Designing a minibinder against peptidyl-tRNA hydrolase

A tyrosine at the very end of the target's chain marks one edge of the binding site, which runs from there across a strand and a long, alanine-rich helix. The target is peptidyl-tRNA hydrolase, an enzyme that frees tRNA from unfinished peptides, and the binder is a helical miniprotein of 68 residues. None of these binders has been made or assayed, so every structure and outcome is computed.

Target sequence: MSTKQAVVVRTDLGMGTGKLAAQVAHASLSAYEDTGAKTRRAWKGEGQTKVVLKAAGESQVFELADRAGREGLPHAVIRDAGRTQLDSGTVTTLAVGPGEESTVDKVTGDLSLY

Starting binder: QAKFNSESAQLALLLAQLLIDLLDYAEENGISIDFKDFGFDDEIDDMDDEELFEFIEELKEKYYKEFQ

Co-folded model of the target and the binder:
């Protein structure tokens, strides 16, 4: 069994490196906080595999979040607070998982690596 | 043709891993941590790759002894 977390970022926003890191870390952590103990142990024991993937826009992020919910995966959608670079409430990122790799791939498997 | 995440994405994932490890440590030890107080939107938003790498290394040093 192999587990992973996929963090999906909007590339149309043009986030700089620092903003990207803040949004990715926030999403990853928020989804992890929603993850059960058994899955946390498996994922951490396997090295906490994570990938960053691209989404083209807000509509795609919401579609992917809905898929994650239907698959029963922990997930989190992150909105920027609007302090730098972006308007308040802008959807920036979605974390899907941690969860079994095949299940995560049902949600994000068509997306390209960032 | 990306086989691996970009350097910027790899740095973001390193930060995420550090924060998750800190969360687990805090929960195991009954410590309350508010990750919003890390100031992600303000402190690191304008950093380039090199600055972010150094920020992550400083954060690890600060909390390394706490993880024992």
């Amino acid at each position: 069994m192999s587990t992973k977390q996929a963090v999906v970022v909007r590339t149309d926003l043009g986030m700089g490196t620092g903003k990207l890191a803040a949004q990715v870390a926030h999403a990853s952590l928020s989804a992890y906080e929603d993850t059960g103990a058994k899955t946390r142990r498996a994922w951490k024991g396997e090295g906490q595999t994570k990938v960053v993937l691209k989404a083209a826009g807000e509509s795609q992020v919401f579609e992917l979040a809905d898929r994650a919910g239907r698959e029963g995966l922990p997930h989190a959608v992150i909105r920027d607070a609007g302090r730098t670079q972006l308007d308040s409430g802008t959807v920036t990122t979605l974390a899907v998982g941690p969860g079994e790799e095949s299940t995560v791939d049902k949600v994000t498997g068509d997306l390209s690596l960032y | 043709q990306a086989k691996f995440n970009s350097e910027s994405a790899q740095l973001a994932l390193l930060l995420a891993q550090l924060l998750i490890d800190l969360l687990d440590y805090a929960e195991e030890n009954g410590i309350s941590i508010d990750f919003k107080d890390f100031g992600f939107d303000d402190e690191i938003d304008d950093m380039d790759d090199e600055e972010l790498f150094e920020f992550i290394e400083e954060l690890k040093e600060k909390y390394y002894k706490e993880f024992q």

The binder lays its first helix across the site, while its second helix approaches the target's K19 and the loop around R83. Each trial edits the best design so far and is compared with it.

Trial 1 is L15Q/F40L/D45K. Binder L15, in the first helix, rests on target A21 and A25, and the loop residue F40 on target A22. Binder D45, in the second helix, forms a salt bridge with target K19 and hydrogen bonds with T84 and Q85. In silico, these edits should lower affinity sharply. Q15 keeps the same neighbours and L40 shifts to target A25 and H26, while K45 loses the salt bridge and the bonds to T84 and Q85. Binder N5 also lets go of target V52 and Y114. Setting one lysine beside another may be costly, but the three edits cannot be separated.

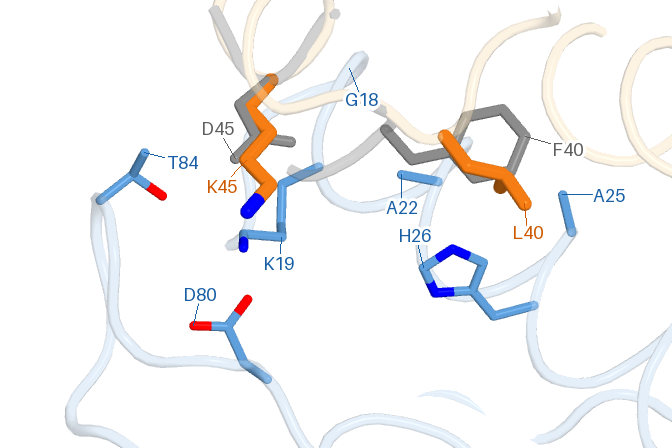
Binder edits D45K and F40L near target K19, A22, A25, H26 and T84, with old side chains gray, new ones orange and target residues blue. Throughout, dashed lines are the polar contacts of just the one model drawn; a bond that most other predictions lack is treated as absent in the text.

Trial 2 is A12E/L13V/D21F, all in the first helix. Binder A12 touches target A21 and V24, L13 lies along the target strand from K50 to V52, and D21 pairs with target K44 and Q48. The predicted verdict on binding is much worse. E12 reaches target L20 as well, V13 retains only K50, and F21 finds no stable partner. Binder N5 again comes loose. A charge pressed against a hydrophobic surface, thinner strand contact and a lost salt bridge could each contribute.

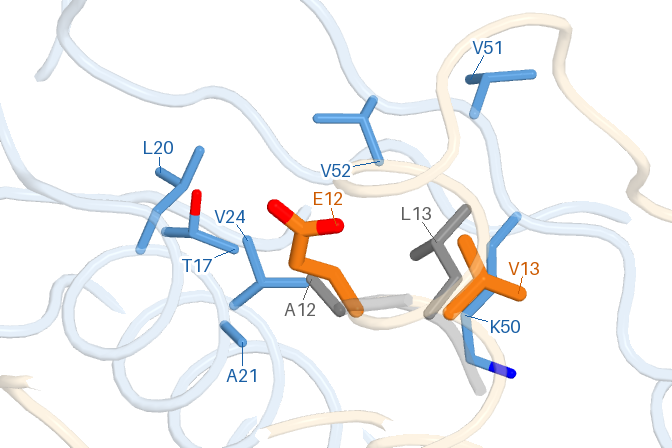
Binder edits A12E and L13V with target L20, A21, V24 and K50 to V52.

Trial 3 is K3F/A9Y/D21E. Binder K3, in the opening loop, grazes target L113, A9 in the first helix sits against target V52, and D21 holds target K44 and Q48. With these edits, the modelled complex seems far more loosely bound. Neither aromatic ring settles on the target, E21 only brushes Q48, and binder N5 and S6 lose bonds to target V52 and Y114, respectively. Tyrosine may be too large for the alanine's space, though the missing K44 salt bridge is another candidate.

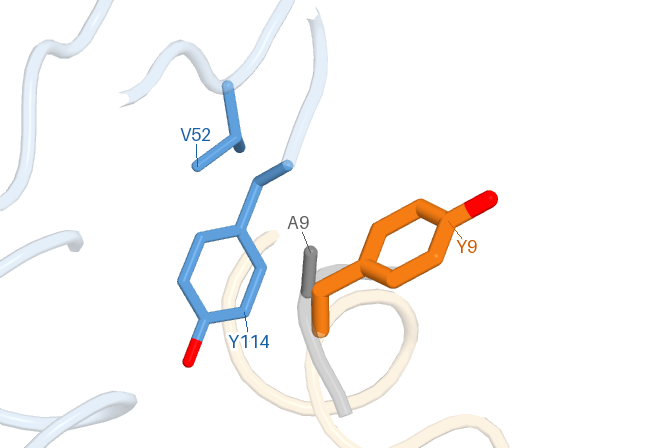
Binder edit A9Y with target V52 and Y114.

Trial 4 is L19V, at a first-helix position that barely reaches target A25 and L29. The computed hold on the target is neither tighter nor looser. Valine makes the same glancing contacts, so the length of this side chain probably matters little.

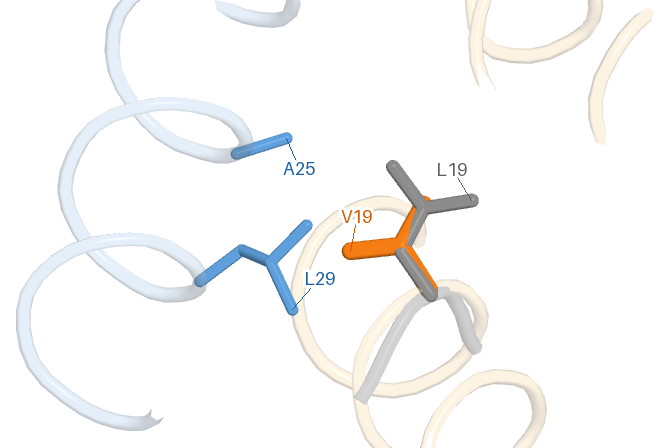
Binder edit L19V with target A25 and L29.

Trial 5 is L15Y, replacing the leucine that rests on target A21 and A25. It makes no real difference to predicted complex formation. Tyrosine covers the same two alanines, which suggests room for a ring but little reward for one.

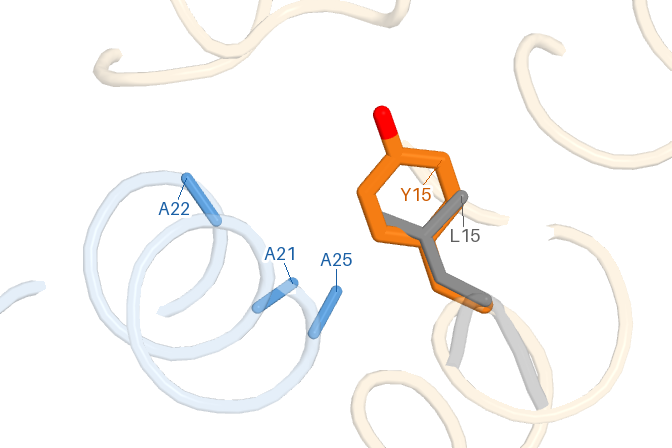
Binder edit L15Y with target A21, A22 and A25.

Trial 6 is D45A, removing the aspartate that engages target K19, T84 and Q85. This variant keeps its predicted affinity. Alanine only skims target G18 and K19, so the whole polar network appears dispensable, perhaps because water competes well for such partners. Losing those bonds is therefore unlikely to explain trial 1 by itself.

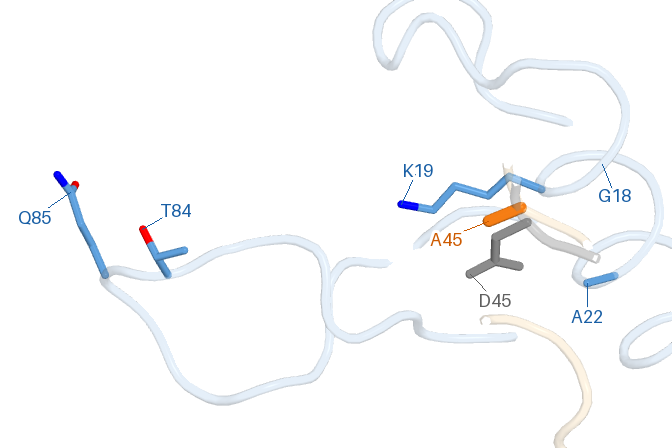
Binder edit D45A with target G18, K19, T84 and Q85.

Trial 7 is Q17H. This first-helix glutamine lightly touches target G47, Q48 and K50. In silico, the edit should leave affinity about where it is. Histidine settles against target Q48, as does binder I20, but the added contact seems too modest to matter.

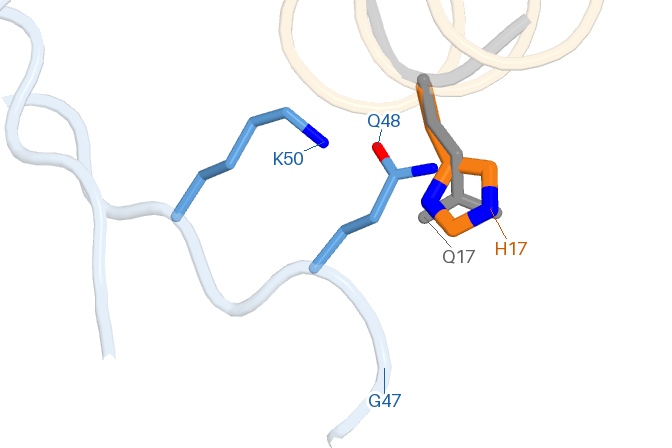
Binder edit Q17H with target G47, Q48 and K50.

Trial 8 is E27K, late in the first helix, where the glutamate forms a salt bridge with target R40. Predicted binding holds steady. The lysine now puts a positive charge near the arginine, and binder L23 picks up target E33. Long, flexible side chains at the rim of a site can probably tolerate such a mismatch.

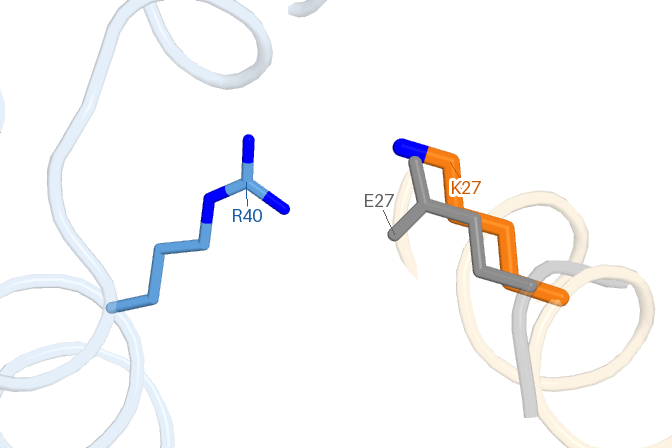
Binder edit E27K with target R40.

Trial 9 is F4V/N5F/I20V. In the binder's opening loop, F4 grazes target L113 and N5 hydrogen-bonds to the backbone of target V52 and Y114. Binder I20, in the first helix, nestles against target L29, Y32 and W43. With these edits, the modelled complex seems more loosely bound. V4 has no lasting contact, F5 leans on target V51 and L113 without the hydrogen bonds, and V20 trades W43 for Q48. Binder S6 also loses its backbone bond to target Y114. Either the disturbed loop or the smaller side chain at position 20 could be responsible.

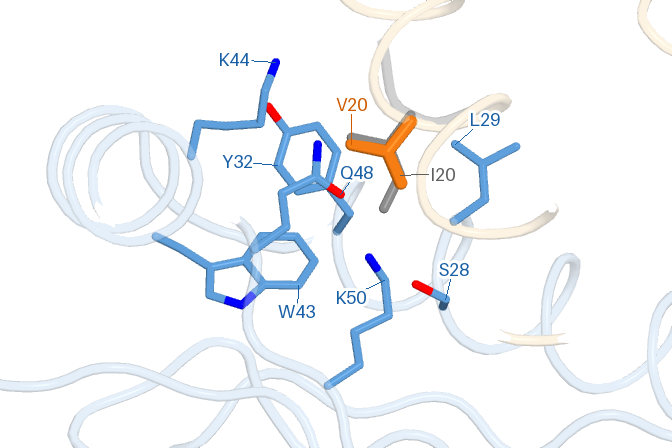
Binder edit I20V with target L29, Y32, W43 and Q48.

Trial 10 is A16Q. This alanine lies in the middle of the first helix, against target A25 and K50. The predicted hold on the target becomes much looser. Glutamine forms hydrogen bonds with target Q5, S28 and K50, but the binder's opening loop rearranges: Q1 and K3 bond to the backbone of target K50, while N5 leaves V52 and Y114. The likely reading is that a larger residue here unseats the helix, at a cost the new bonds cannot repay.

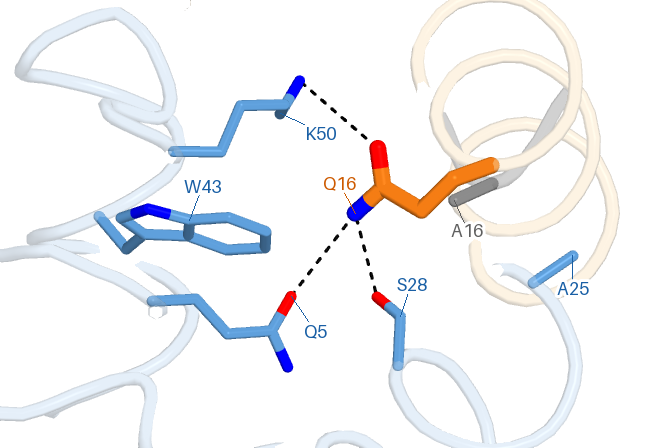
Binder edit A16Q with target Q5, A25, S28 and K50.

Trial 11 is N5M/Q17E/D46N. Binder N5 bonds to the backbone of target V52 and Y114, Q17 lies lightly against target G47, Q48 and K50, and D46 in the second helix brushes target Q85. The consequence for computed complex formation is negligible. Methionine spreads over target V51, V52 and L113, while E17 and N46 make only faint contacts. Hydrophobic packing may be standing in for the asparagine's hydrogen bonds.

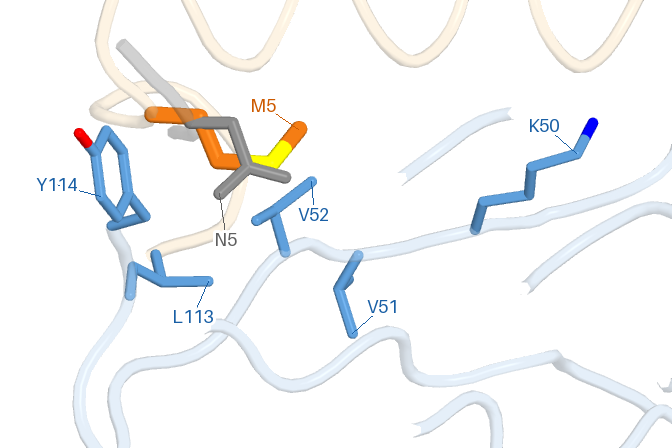
Binder edit N5M with target V51, V52, L113 and Y114.

Trial 12 is D41M, at a binder loop residue that only just reaches target A81 and R83. The variant is expected to retain its affinity. Methionine finds target A22 and H26, so extra hydrophobic contact here apparently adds little.

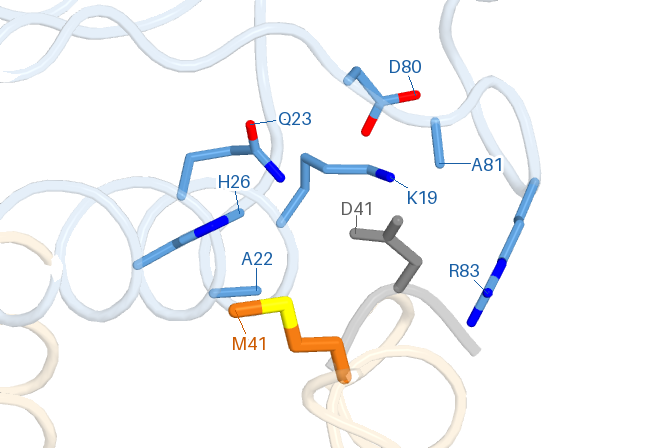
Binder edit D41M with target A22, H26, A81 and R83.

Trial 13 is N5H/L13I/Q17T. Binder N5 bonds to target V52 and Y114, L13 covers target K50 to V52, and Q17 hardly engages target G47, Q48 and K50. In silico, these edits should raise affinity, and this becomes the best design so far. Histidine lies against target V51, V52 and L113 while keeping a hydrogen bond to the V52 backbone. I13 touches target K50 and V52, and T17 hydrogen-bonds to K50. Binder A9, L19 and I20 gain contacts with target Y114, L29 and S28, respectively. The helix seems better seated, though no single edit can take the credit.

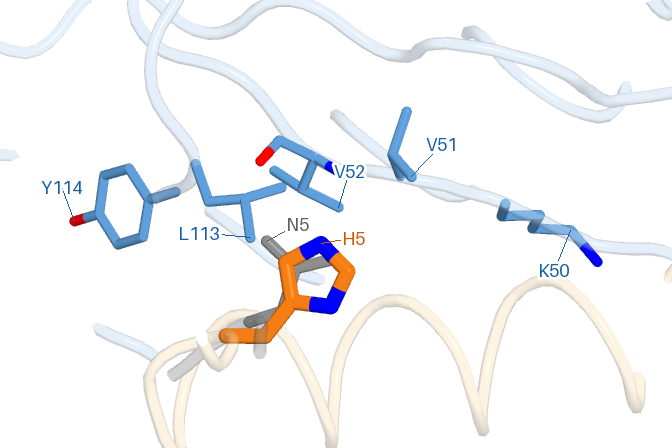
Binder edit N5H with target V51, V52, L113 and Y114.

Trial 14 applies H5M/A12L/T17E to that new design. Binder H5 bonds to target V52, A12 meets target A21 and V24, and T17 bonds to target K50. The predicted binding worsens. M5 keeps target V51 and L113 but loses V52, E17 rests on target Q48 without the K50 bond, and L12 extends to target L20. Binder S8 parts from target T17. M5 and E17 were tolerated in trial 11, so undoing the recent gains may explain the drop, as may crowding at position 12.

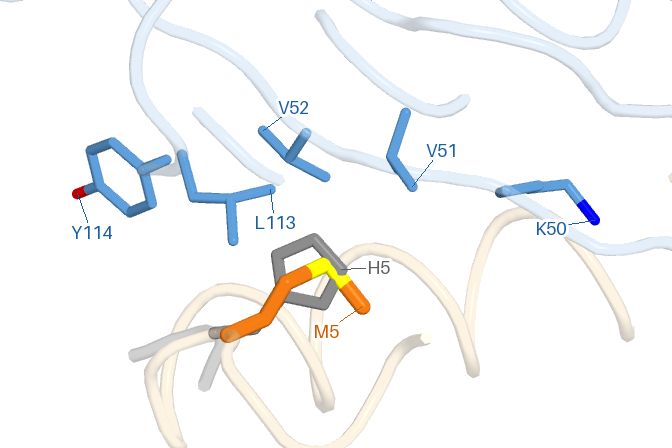
Binder edit H5M with target V51, V52, L113 and Y114.

Trial 15 is E43T, at a second-helix position with no lasting target contact. With this edit, the modelled complex seems more tightly bound, and the threonine joins H5, I13 and T17 in the best design so far. It makes no stable contact either, although neighbouring binder I44 moves from target A22 to G18. The contacts do not explain the gain.

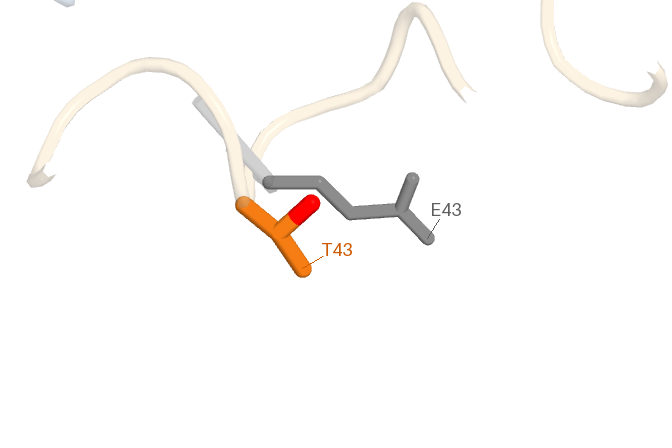
Binder edit E43T, with no target residue near enough to be drawn.

Trial 16 is L23N/E27Q/I44V. Binder L23, in the first helix, lies on target L29 and Y32, E27 pairs with target R40, and I44 touches target G18. The computed hold on the target loosens. N23 loses Y32, Q27 has no steady partner, and V44 stays on G18. Binder D42 also loses its salt bridge to target R83. Since E27K was tolerated earlier, a polar residue on the hydrophobic patch is a likelier culprit than E27Q, though this is not isolated.

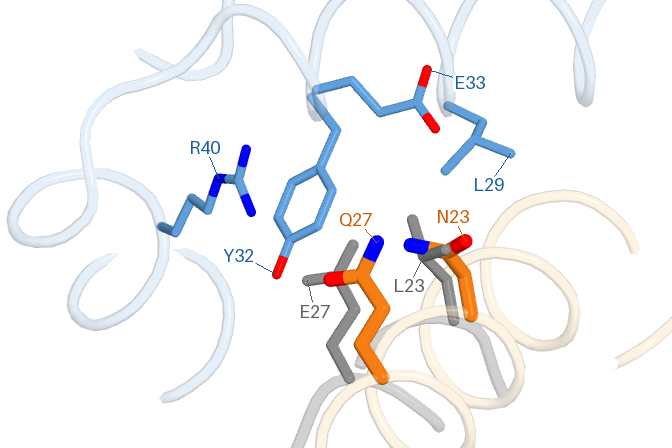
Binder edits L23N and E27Q with target L29, Y32, E33 and R40.

Trial 17 is A2V/E27K/F40Y. Binder A2, in the opening loop, grazes target L113, E27 pairs with target R40, and F40 now covers target A22, A25 and H26. The predicted consequence for complex formation is a loss. V2 makes no lasting contact, K27 sits near the like-charged R40, and Y40 gives up A22. Binder T17 and I20 both leave target Q48. The added hydroxyl may fit poorly, but the edits are confounded.

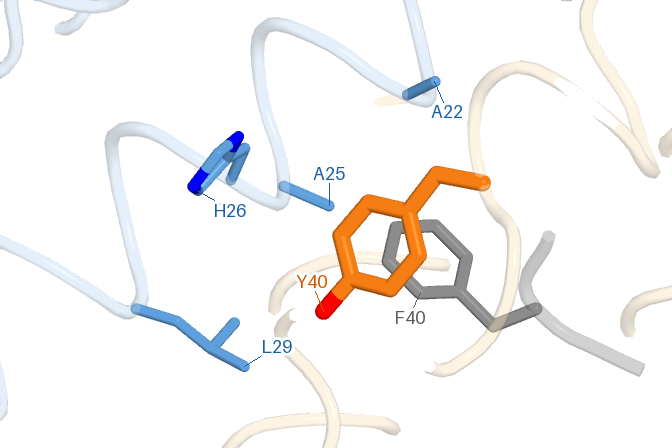
Binder edit F40Y with target A22, A25 and H26, the old binder laid onto the new pose.

The best design overall comes from trial 15 and carries N5H/L13I/Q17T/E43T. Its predicted binding is far better than that of the starting binder, and its interface is modelled with confidence.

Final binder: QAKFHSESAQLAILLATLLIDLLDYAEENGISIDFKDFGFDDTIDDMDDEELFEFIEELKEKYYKEFQ

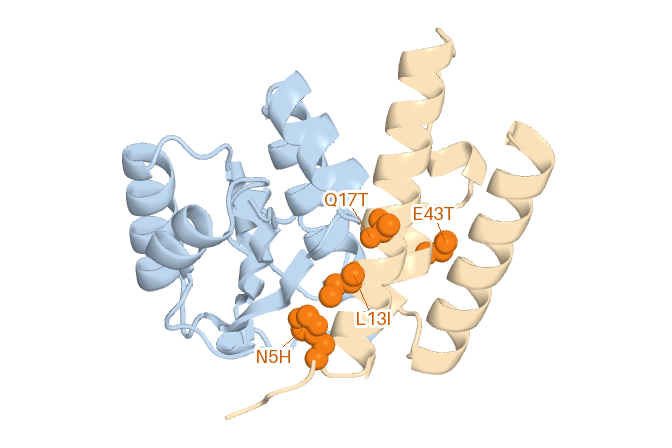
The whole final complex, with the target pale blue, the binder pale orange and the side chains that differ from the start as orange spheres.

The predictions favor a first helix that lies close against the target. Alanine suits binder position 16, where glutamine alone is very costly, and probably positions 9 and 12, though larger residues there appear only alongside other edits. Binder I20 and L23 supply hydrophobic cover for target L29 and Y32, with I20 also reaching W43, and F40 covers target A22, A25 and H26. Along the target's strand, the favored combination is H5, which both packs and hydrogen-bonds, a hydrophobic I13, and a small, polar T17 bonded to target K50. Threonine is also favored at binder position 43, for unclear reasons.

Binder D21 and D24 offer negative charge to target K44, and both variants that replace D21 fare badly, albeit with other edits. The salt bridges from binder E27 and D45 each seem optional, and positions 15, 19 and 41 show some latitude. Above all, the predictions argue against adding bulk beneath the first helix, thinning its hydrophobic face, or dislodging the opening loop from target V52 and Y114, whose contacts suffer in every large loss.